Designing an antibody Fv against a phage RNA polymerase subunit

The target is a protein annotated as a DNA-directed RNA polymerase II subunit, from an unclassified Caudoviricetes virus.

Target sequence, possibly a single domain: MTEQKRKEIRRLEKLHGVKVGERIRLRIQSTLRDEEVDSDGVHEIRGKVYQVYERFVVIKTSFGTHPSYFWSDFEKWRVV

Starting Fv, numbered sequentially along each chain: VH: QVQLQQSGAELARPGASVKLSCKASGYTFTKAIIQWLKQRPGQGLEWIGAINPENGYTKFTQKFKDKATLTADKSSTTAYMQLSSLASEDSAVYYCARLKESNYSMDYWGQGTTLTVSS VL: QAVVTQESALTTSPGETVTLTCRSSTGAVTEWNYVNWVQEKPDHLFTGLIGGTSKRVPGVPARFSGSLIGDKAALIITGAQTEDEAIYFCALDDDGVSVFGGGTKLTVL

The two are predicted to dock like this:
Amino acid sequence: MTEQKRKEIRRLEKLHGVKVGERIRLRIQSTLRDEEVDSDGVHEIRGKVYQVYERFVVIKTSFGTHPSYFWSDFEKWRVV
Amino acid sequence: QVQLQQSGAELARPGASVKLSCKASGYTFTKAIIQWLKQRPGQGLEWIGAINPENGYTKFTQKFKDKATLTADKSSTTAYMQLSSLASEDSAVYYCARLKESNYSMDYWGQGTTLTVSS
Amino acid sequence: QAVVTQESALTTSPGETVTLTCRSSTGAVTEWNYVNWVQEKPDHLFTGLIGGTSKRVPGVPARFSGSLIGDKAALIITGAQTEDEAIYFCALDDDGVSVFGGGTKLTVL
Repeated sequence: MTEQKRKEIRRLEKLHGVKVGERIRLRIQSTLRDEEVDSDGVHEIRGKVYQVYERFVVIKTSFGTHPSYFWSDFEKWRVV
Repeated sequence: QVQLQQSGAELARPGASVKLSCKASGYTFTKAIIQWLKQRPGQGLEWIGAINPENGYTKFTQKFKDKATLTADKSSTTAYMQLSSLASEDSAVYYCARLKESNYSMDYWGQGTTLTVSS
Repeated sequence: QAVVTQESALTTSPGETVTLTCRSSTGAVTEWNYVNWVQEKPDHLFTGLIGGTSKRVPGVPARFSGSLIGDKAALIITGAQTEDEAIYFCALDDDGVSVFGGGTKLTVL
């Protein structure tokens, strides 16, 4: 990883208030109920911040998937 | 109805391998995690590991990393655990259990498979 | 690796409230441990009760609740019934893997 790329990552981390490798929880509200949504209509994603980009963030989930989220969605769903 | 149907009792010799199965039904197999657990007589539960059937991703307790191999077959909706280099301490009842990612619950369990390792 | 500790046995009576606890050797139990409570009845019948610390599995009676109390996780049975006589296990997420307690045998007399 180049020094230029490392600086860009630090910039994006500061801009969005995250750290690569940070544990995160997302609570995604759904209007539909299914087997993946708990009793209050919420779907949880648990994982770590994997990669940060100008428009979106990639999460590495606890079960080996890599969903990406626009920053506006990430900030809306993030549990502090 | 969610059901996890495990394979029947196994008798094995030391040094052998065994492959246990866990047939899932009543839900979309690729949308939940399958965990594996060990219970020896008079002892609590030990968590062995888990597999994500969607992509084959696995995770193990360190103790079991070299003992257990987990696989899943989407077409038969069946998870498998292979135990290698069997020894007397591997004699136990083995369970599979479903883990729902959305609420992190171990909600449905198989009936267990008894493995006996004897010389 | 954490050692997860539960009471070995508790006795209660029908209608009483009983609290089972779950502690970790490595520190306080938190929401990041995603505590599970699981019931074992005779003939190796396992069912999930609580996941994610406090979320009741659908179909589980409302008398079962989960929470954090001080530095421990707790399973609270409000108004115990005779069919609640069972072994109760807690499980904690420890560095991405689950660790089970030794189980609490609950007797309801």

All structures and outcomes described here are computed predictions, and none comes from an experiment.

What happens when the starting design, our first reference, receives heavy-chain Y27S and I33T in CDR-H1?

Result: The modelled interaction gets weaker. Tyr27 only grazes target Glu35, and serine makes no lasting contact, while neighbouring heavy-chain Thr28 loses its hydrogen bonds to that glutamate. Thr33 still meets target Phe63 but offers less nonpolar surface than isoleucine. Either mutation could be responsible.

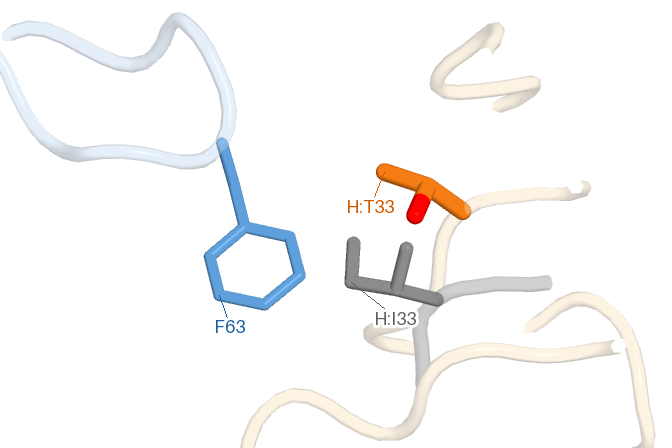
Heavy-chain I33T beside target Phe63, with the old side chain gray, the new one orange and target residues blue. The close-ups each come from a single predicted structure, whose polar contacts are dashed; some don't hold up in repeat predictions, and the text doesn't count them.

How does the reference respond to heavy-chain I33L and N55S with light-chain Y34L?

Result: The modelled interaction becomes much weaker, and the mutant cannot be placed reliably on the target. In the reference, Ile33 rests on target Phe63, Asn55 hydrogen-bonds to the target Gly64 backbone, and Tyr34 lies against target Arg25 and Arg46. Disturbing all three may remove too much support.

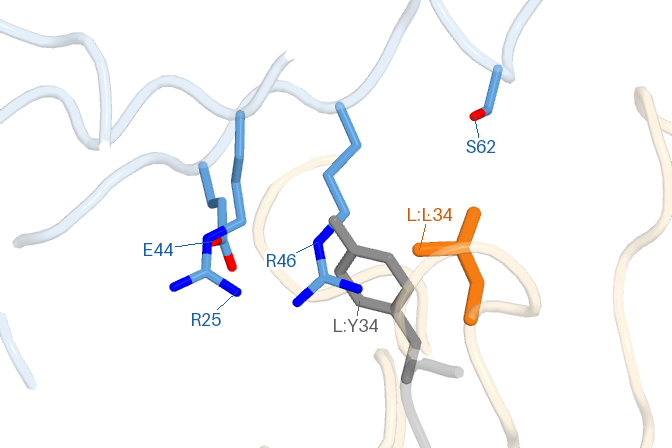
Light-chain Y34L with target Arg25, Glu44, Arg46 and Ser62.

What do heavy-chain K100R and Y104V do in CDR-H3?

Result: This pair makes the modelled interaction stronger, and the mutant becomes the reference. Lys100 hydrogen-bonds to the backbone of target Glu35, whereas arginine, with more donors, reaches those of Glu36 and Val37. Val104 stays against target Arg46 but gives up tyrosine's hydrogen bond to it and the contact with target Phe63. The smaller residue may let the loop settle differently, since heavy-chain Ser102 switches from the target's Glu36 backbone to that of Glu44.

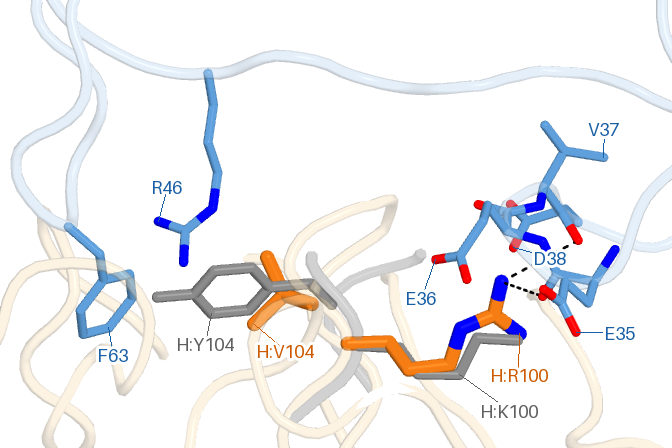
Heavy-chain K100R and Y104V with target Glu35, Glu36, Val37, Arg46 and Phe63.

Next, what is the effect of heavy-chain V104D with light-chain K55Y?

Result: A weaker modelled interaction follows. Asp104 forms a salt bridge with target Arg46 but also sits near the like charge of target Glu44. In CDR-L2, Tyr55 avoids lysine's proximity to target Arg27, yet loses the salt bridge to target Asp40. Where acids and bases lie this close together, solving one charge problem can create another.

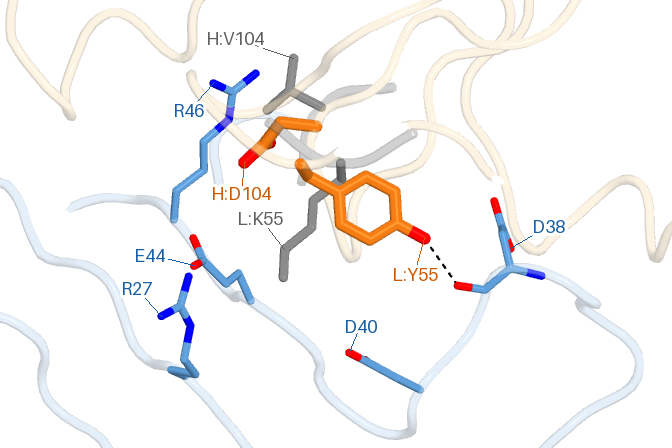
Light-chain K55Y and heavy-chain V104D with target Arg27, Asp38, Asp40, Glu44 and Arg46.

What about light-chain D95Y alone, in CDR-L3?

Result: The modelled interaction gets stronger, giving a new reference. Aspartate makes a salt bridge with target Lys48 and a hydrogen bond with target Ser62. Tyrosine instead lies against target Arg23, Arg25 and Arg46, hydrogen-bonds to Arg25, and holds Ser62 through its own backbone. Aromatic rings pair well with flat, positive arginine groups, which probably outweighs the lost salt bridge.

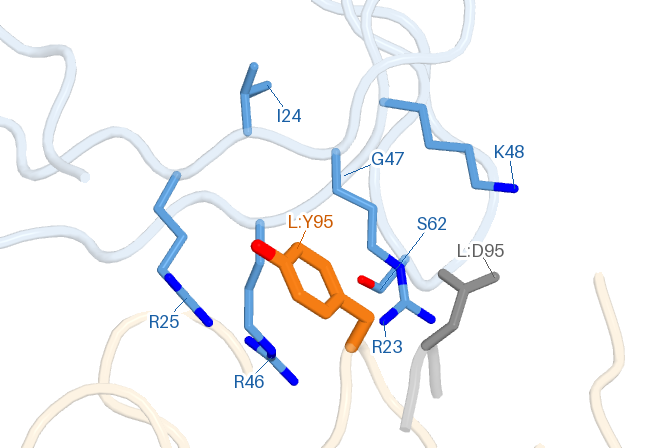
Light-chain D95Y with target Arg23, Arg25, Arg46, Lys48 and Ser62.

Suppose heavy-chain Y57F is combined with light-chain Y95D. What follows?

Result: The mutant's modelled interaction is weaker. In CDR-H2, Phe57 covers target Phe63 and Gly64 just as tyrosine does. Asp95 recovers the bridge to target Lys48 but abandons the three arginines, and light-chain Glu31 and Trp32 lose target Arg27. Undoing the previous gain is the likelier cause.

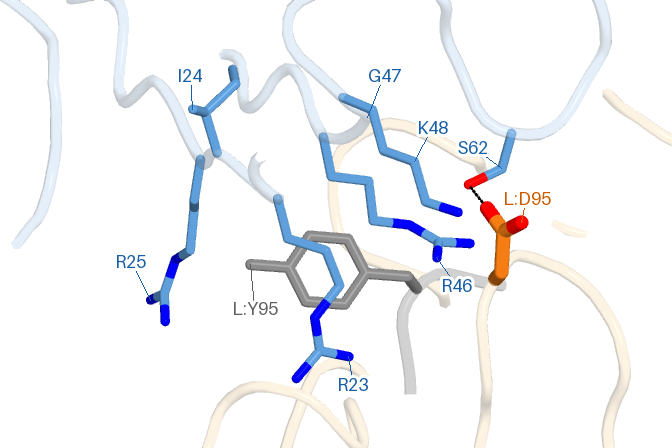
Light-chain Y95D with target Arg23, Arg25, Arg46, Lys48 and Ser62.

How does light-chain D94S fare?

Result: The modelled interaction weakens sharply. Asp94 forms a salt bridge with target Arg23, while neutral serine finds no stable partner, and the binder shifts on the target. This charge pair seems to help fix the orientation.

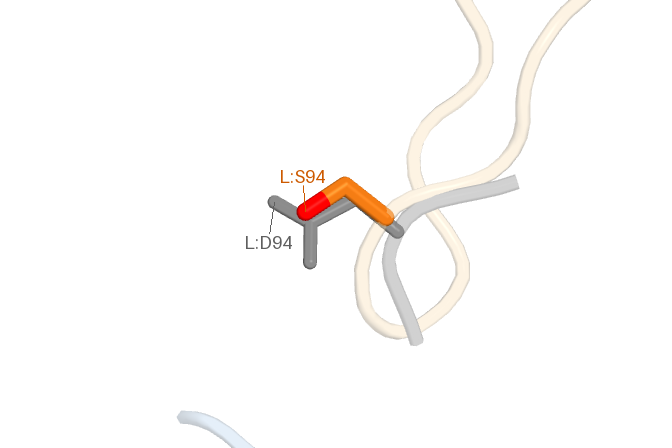
Light-chain D94S, with the old binder laid onto the new pose and no target residue near enough to draw.

What comes of heavy-chain Y57F together with R100I?

Result: The modelled interaction grows stronger, and this mutant takes over as the reference. Phe57 again keeps target Phe63 and Gly64, so the hydroxyl looks dispensable. Arg100 only brushes target Val37 and Asp38 in the outgoing reference, whereas isoleucine makes a nonpolar contact with Val37. Heavy-chain Thr28 also gains hydrogen bonds to target Glu36, and heavy-chain Lys31 a salt bridge to target Asp34.

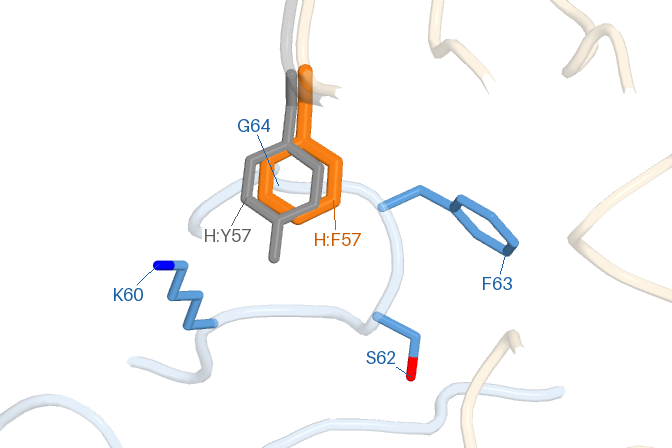
Heavy-chain Y57F with target Lys60, Ser62, Phe63 and Gly64.

And if the heavy chain now receives A32F, I100R and N103S?

Result: Together they give a stronger modelled interaction and are carried forward as the reference. Phe32 lies against target Glu35 and Glu36, where alanine has no lasting contact. Arg100 exchanges isoleucine's contact with target Val37 for hydrogen bonds to the target's Glu35 and Glu36 backbones and a salt bridge to its Asp38. Ser103 hydrogen-bonds to Asp38 too, where asparagine only skims the target. All three engage one acidic loop, so arginine's value may depend on its neighbours.

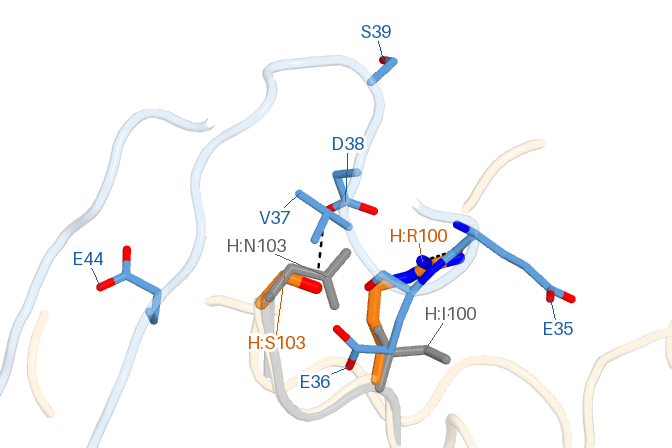
Heavy-chain I100R and N103S with target Glu35, Glu36, Val37 and Asp38.

What changes with heavy-chain F57S and E101L?

Result: The modelled interaction gets weaker. Ser57 keeps target Phe63 but loses Gly64. Leu101 reproduces glutamate's contacts, a backbone hydrogen bond to target Glu36 and contact with Phe63. Heavy-chain Leu99 also leaves Phe63, although other residues move in. Losing the ring at 57 is a plausible, unproven cause.

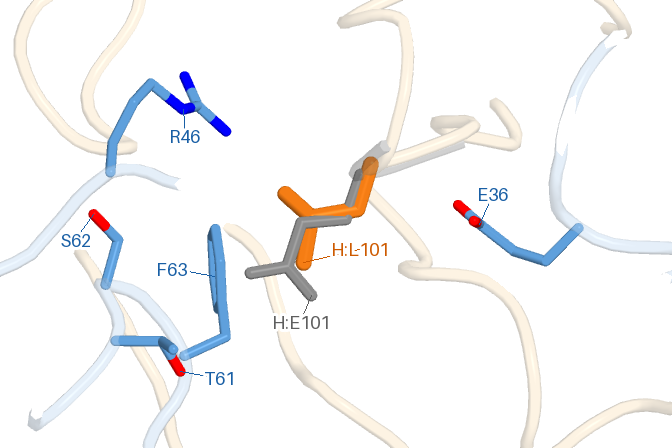
Heavy-chain E101L with target Glu36, Arg46 and Phe63.

Where do heavy-chain N55S and S103H lead?

Result: They leave the modelled interaction weaker. Ser55 lacks asparagine's hydrogen bond to the target Gly64 backbone, perhaps because it is shorter. The bulkier His103 touches target Asp38 without serine's hydrogen bond, and heavy-chain Arg100 loses its salt bridge there.

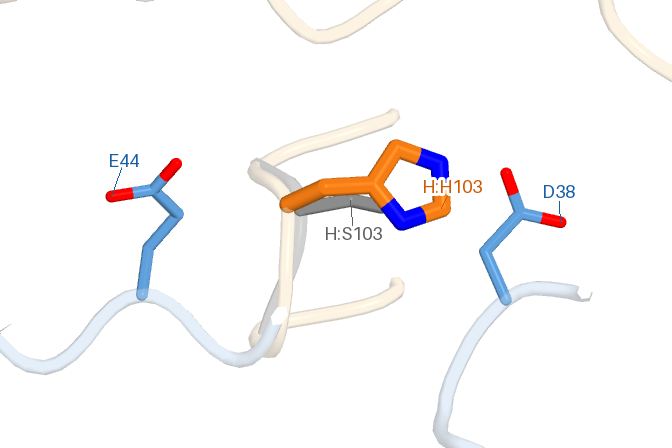
Heavy-chain S103H with target Asp38 and Glu44.

How do heavy-chain F57L and light-chain D93F affect the complex?

Result: The modelled interaction is far weaker. Leu57 retains target Phe63 but not Gly64. Asp93 in CDR-L3 forms a salt bridge with target Arg46, and phenylalanine makes no stable contact in its place. A ring apparently cannot replace an acid at every position near these arginines.

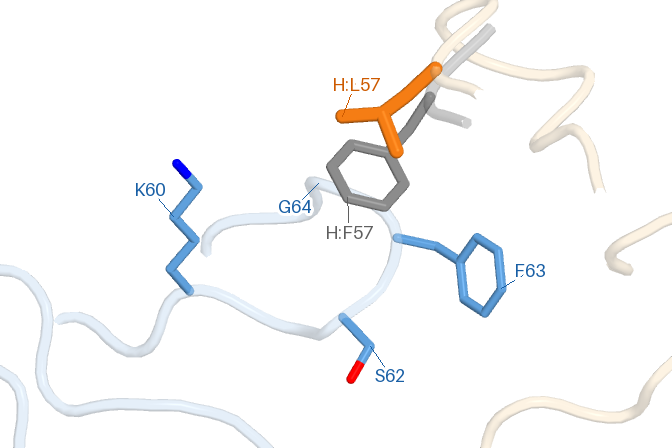
Heavy-chain F57L with target Lys60, Ser62, Phe63 and Gly64.

What does heavy-chain I33T do by itself?

Result: It makes the modelled interaction weaker. Threonine still touches target Phe63, so the contacts alone do not explain this. A smaller, more polar side chain is probably a poorer partner for the ring.

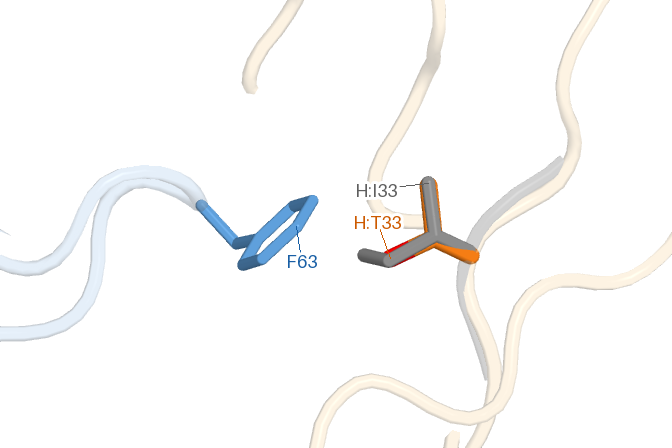
Heavy-chain I33T beside target Phe63.

What happens with light-chain Y34N and G96H?

Result: A much weaker modelled interaction emerges. Tyr34 in CDR-L1 spans target Arg25, Glu44 and Arg46 and hydrogen-bonds to Glu44, but asparagine keeps only Arg46. Gly96 grazes target Arg46, Ser62 and Phe63, while histidine merely brushes target Lys48. Lost coverage at 34 and added bulk at 96 could both contribute.

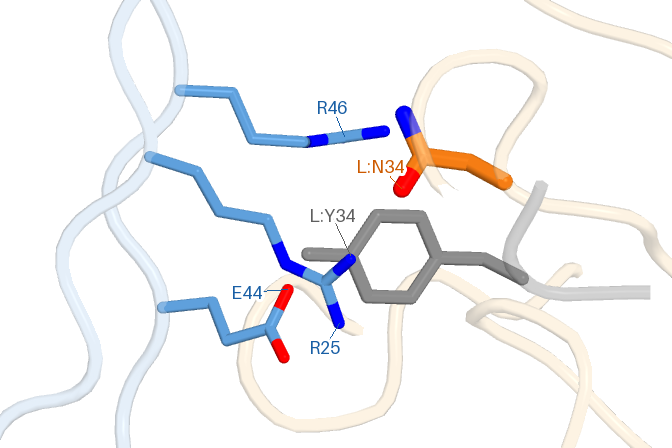
Light-chain Y34N with target Arg25, Glu44 and Arg46.

What if heavy-chain F32A is paired with light-chain Y95D?

Result: The modelled interaction gets much weaker. Ala32 lets go of target Glu35 and Glu36, and heavy-chain Lys31 and Arg100 lose salt bridges to the same loop. Asp95 hydrogen-bonds to target Ser62 but leaves the arginines uncovered. Losing rings at two separate patches may explain the size of the drop.

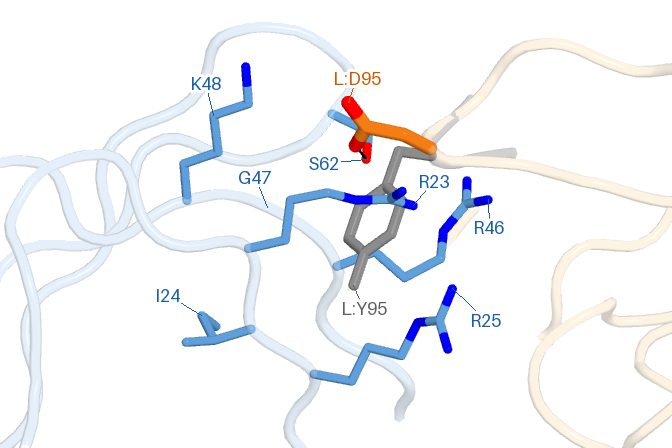
Light-chain Y95D with target Arg23, Arg25, Arg46 and Ser62.

How does a mutant with heavy-chain F57L and V104G plus light-chain W32E compare?

Result: Its modelled interaction is weaker. Leu57 again loses target Gly64, and Gly104 has no side chain to rest on target Arg46. Trp32 covers target Arg25, Arg27, Val79 and Val80. Glutamate keeps only Arg25 and adds a backbone hydrogen bond to Arg46, forming no salt bridge despite its charge.

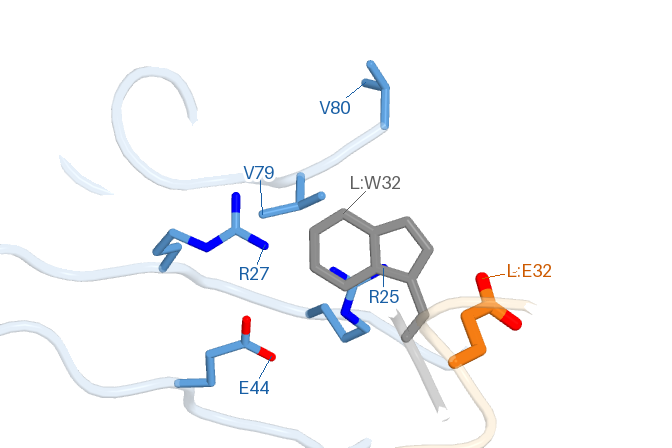
Light-chain W32E with target Arg25, Arg27, Val79 and Val80.

What is the effect of heavy-chain L99N with light-chain Y34F?

Result: The modelled interaction becomes markedly weaker. Polar Asn99 loses leucine's contact with target Phe63. Phe34 stays against target Glu44 and Arg46 but loses Arg25 and, lacking a hydroxyl, the hydrogen bond to Glu44. Their separate effects cannot be told apart.

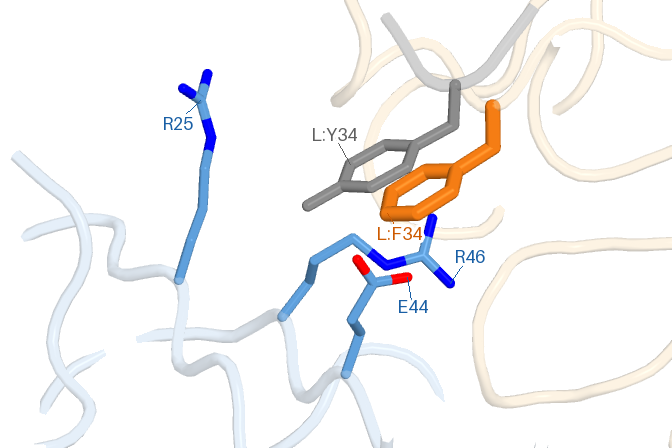
Light-chain Y34F with target Arg25, Glu44 and Arg46.

The best design is therefore the reference carrying heavy-chain A32F, Y57F, K100R, N103S and Y104V with light-chain D95Y. Its interface is confidently predicted, and its modelled interaction is far stronger than the starting design's.

Final Fv: VH: QVQLQQSGAELARPGASVKLSCKASGYTFTKFIIQWLKQRPGQGLEWIGAINPENGFTKFTQKFKDKATLTADKSSTTAYMQLSSLASEDSAVYYCARLRESSVSMDYWGQGTTLTVSS VL: QAVVTQESALTTSPGETVTLTCRSSTGAVTEWNYVNWVQEKPDHLFTGLIGGTSKRVPGVPARFSGSLIGDKAALIITGAQTEDEAIYFCALDDYGVSVFGGGTKLTVL

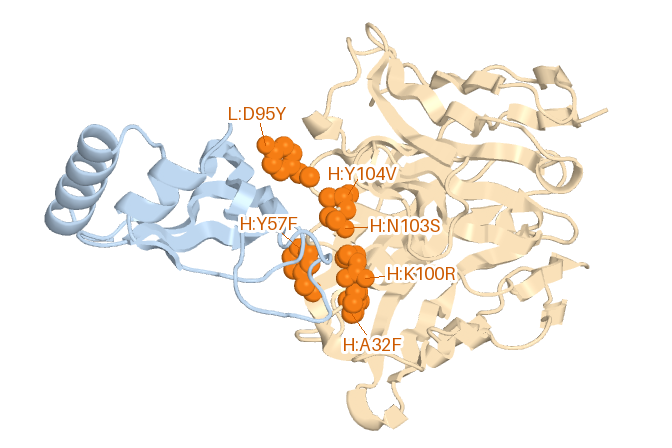
The final complex, with the target pale blue, the binder pale orange and side chains that differ from the start as orange spheres.

So what does this target want? On its arginine-rich strands, the predictions favor both acids and rings from the light chain: Asp94 for target Arg23, Asp93 for target Arg46, and Trp32, Tyr34 and Tyr95 across the basic surface. Single mutants support Asp94 and Tyr95, while the others rest on combined changes.

Around target Phe63 and Gly64, they favor nonpolar heavy-chain Ile33 and Leu99, a ring at 57, and Asn55 to reach the backbone. For the acidic target loop from Asp34 to Asp38, they favor heavy-chain Phe32, Arg100 and Ser103 as a set, with compact Val104 against target Arg46.

The predictions argue against removing the acids at light-chain 93 and 94, shrinking the interface rings, putting polar residues at heavy-chain 33 or 99, and placing an acid beside target Glu44.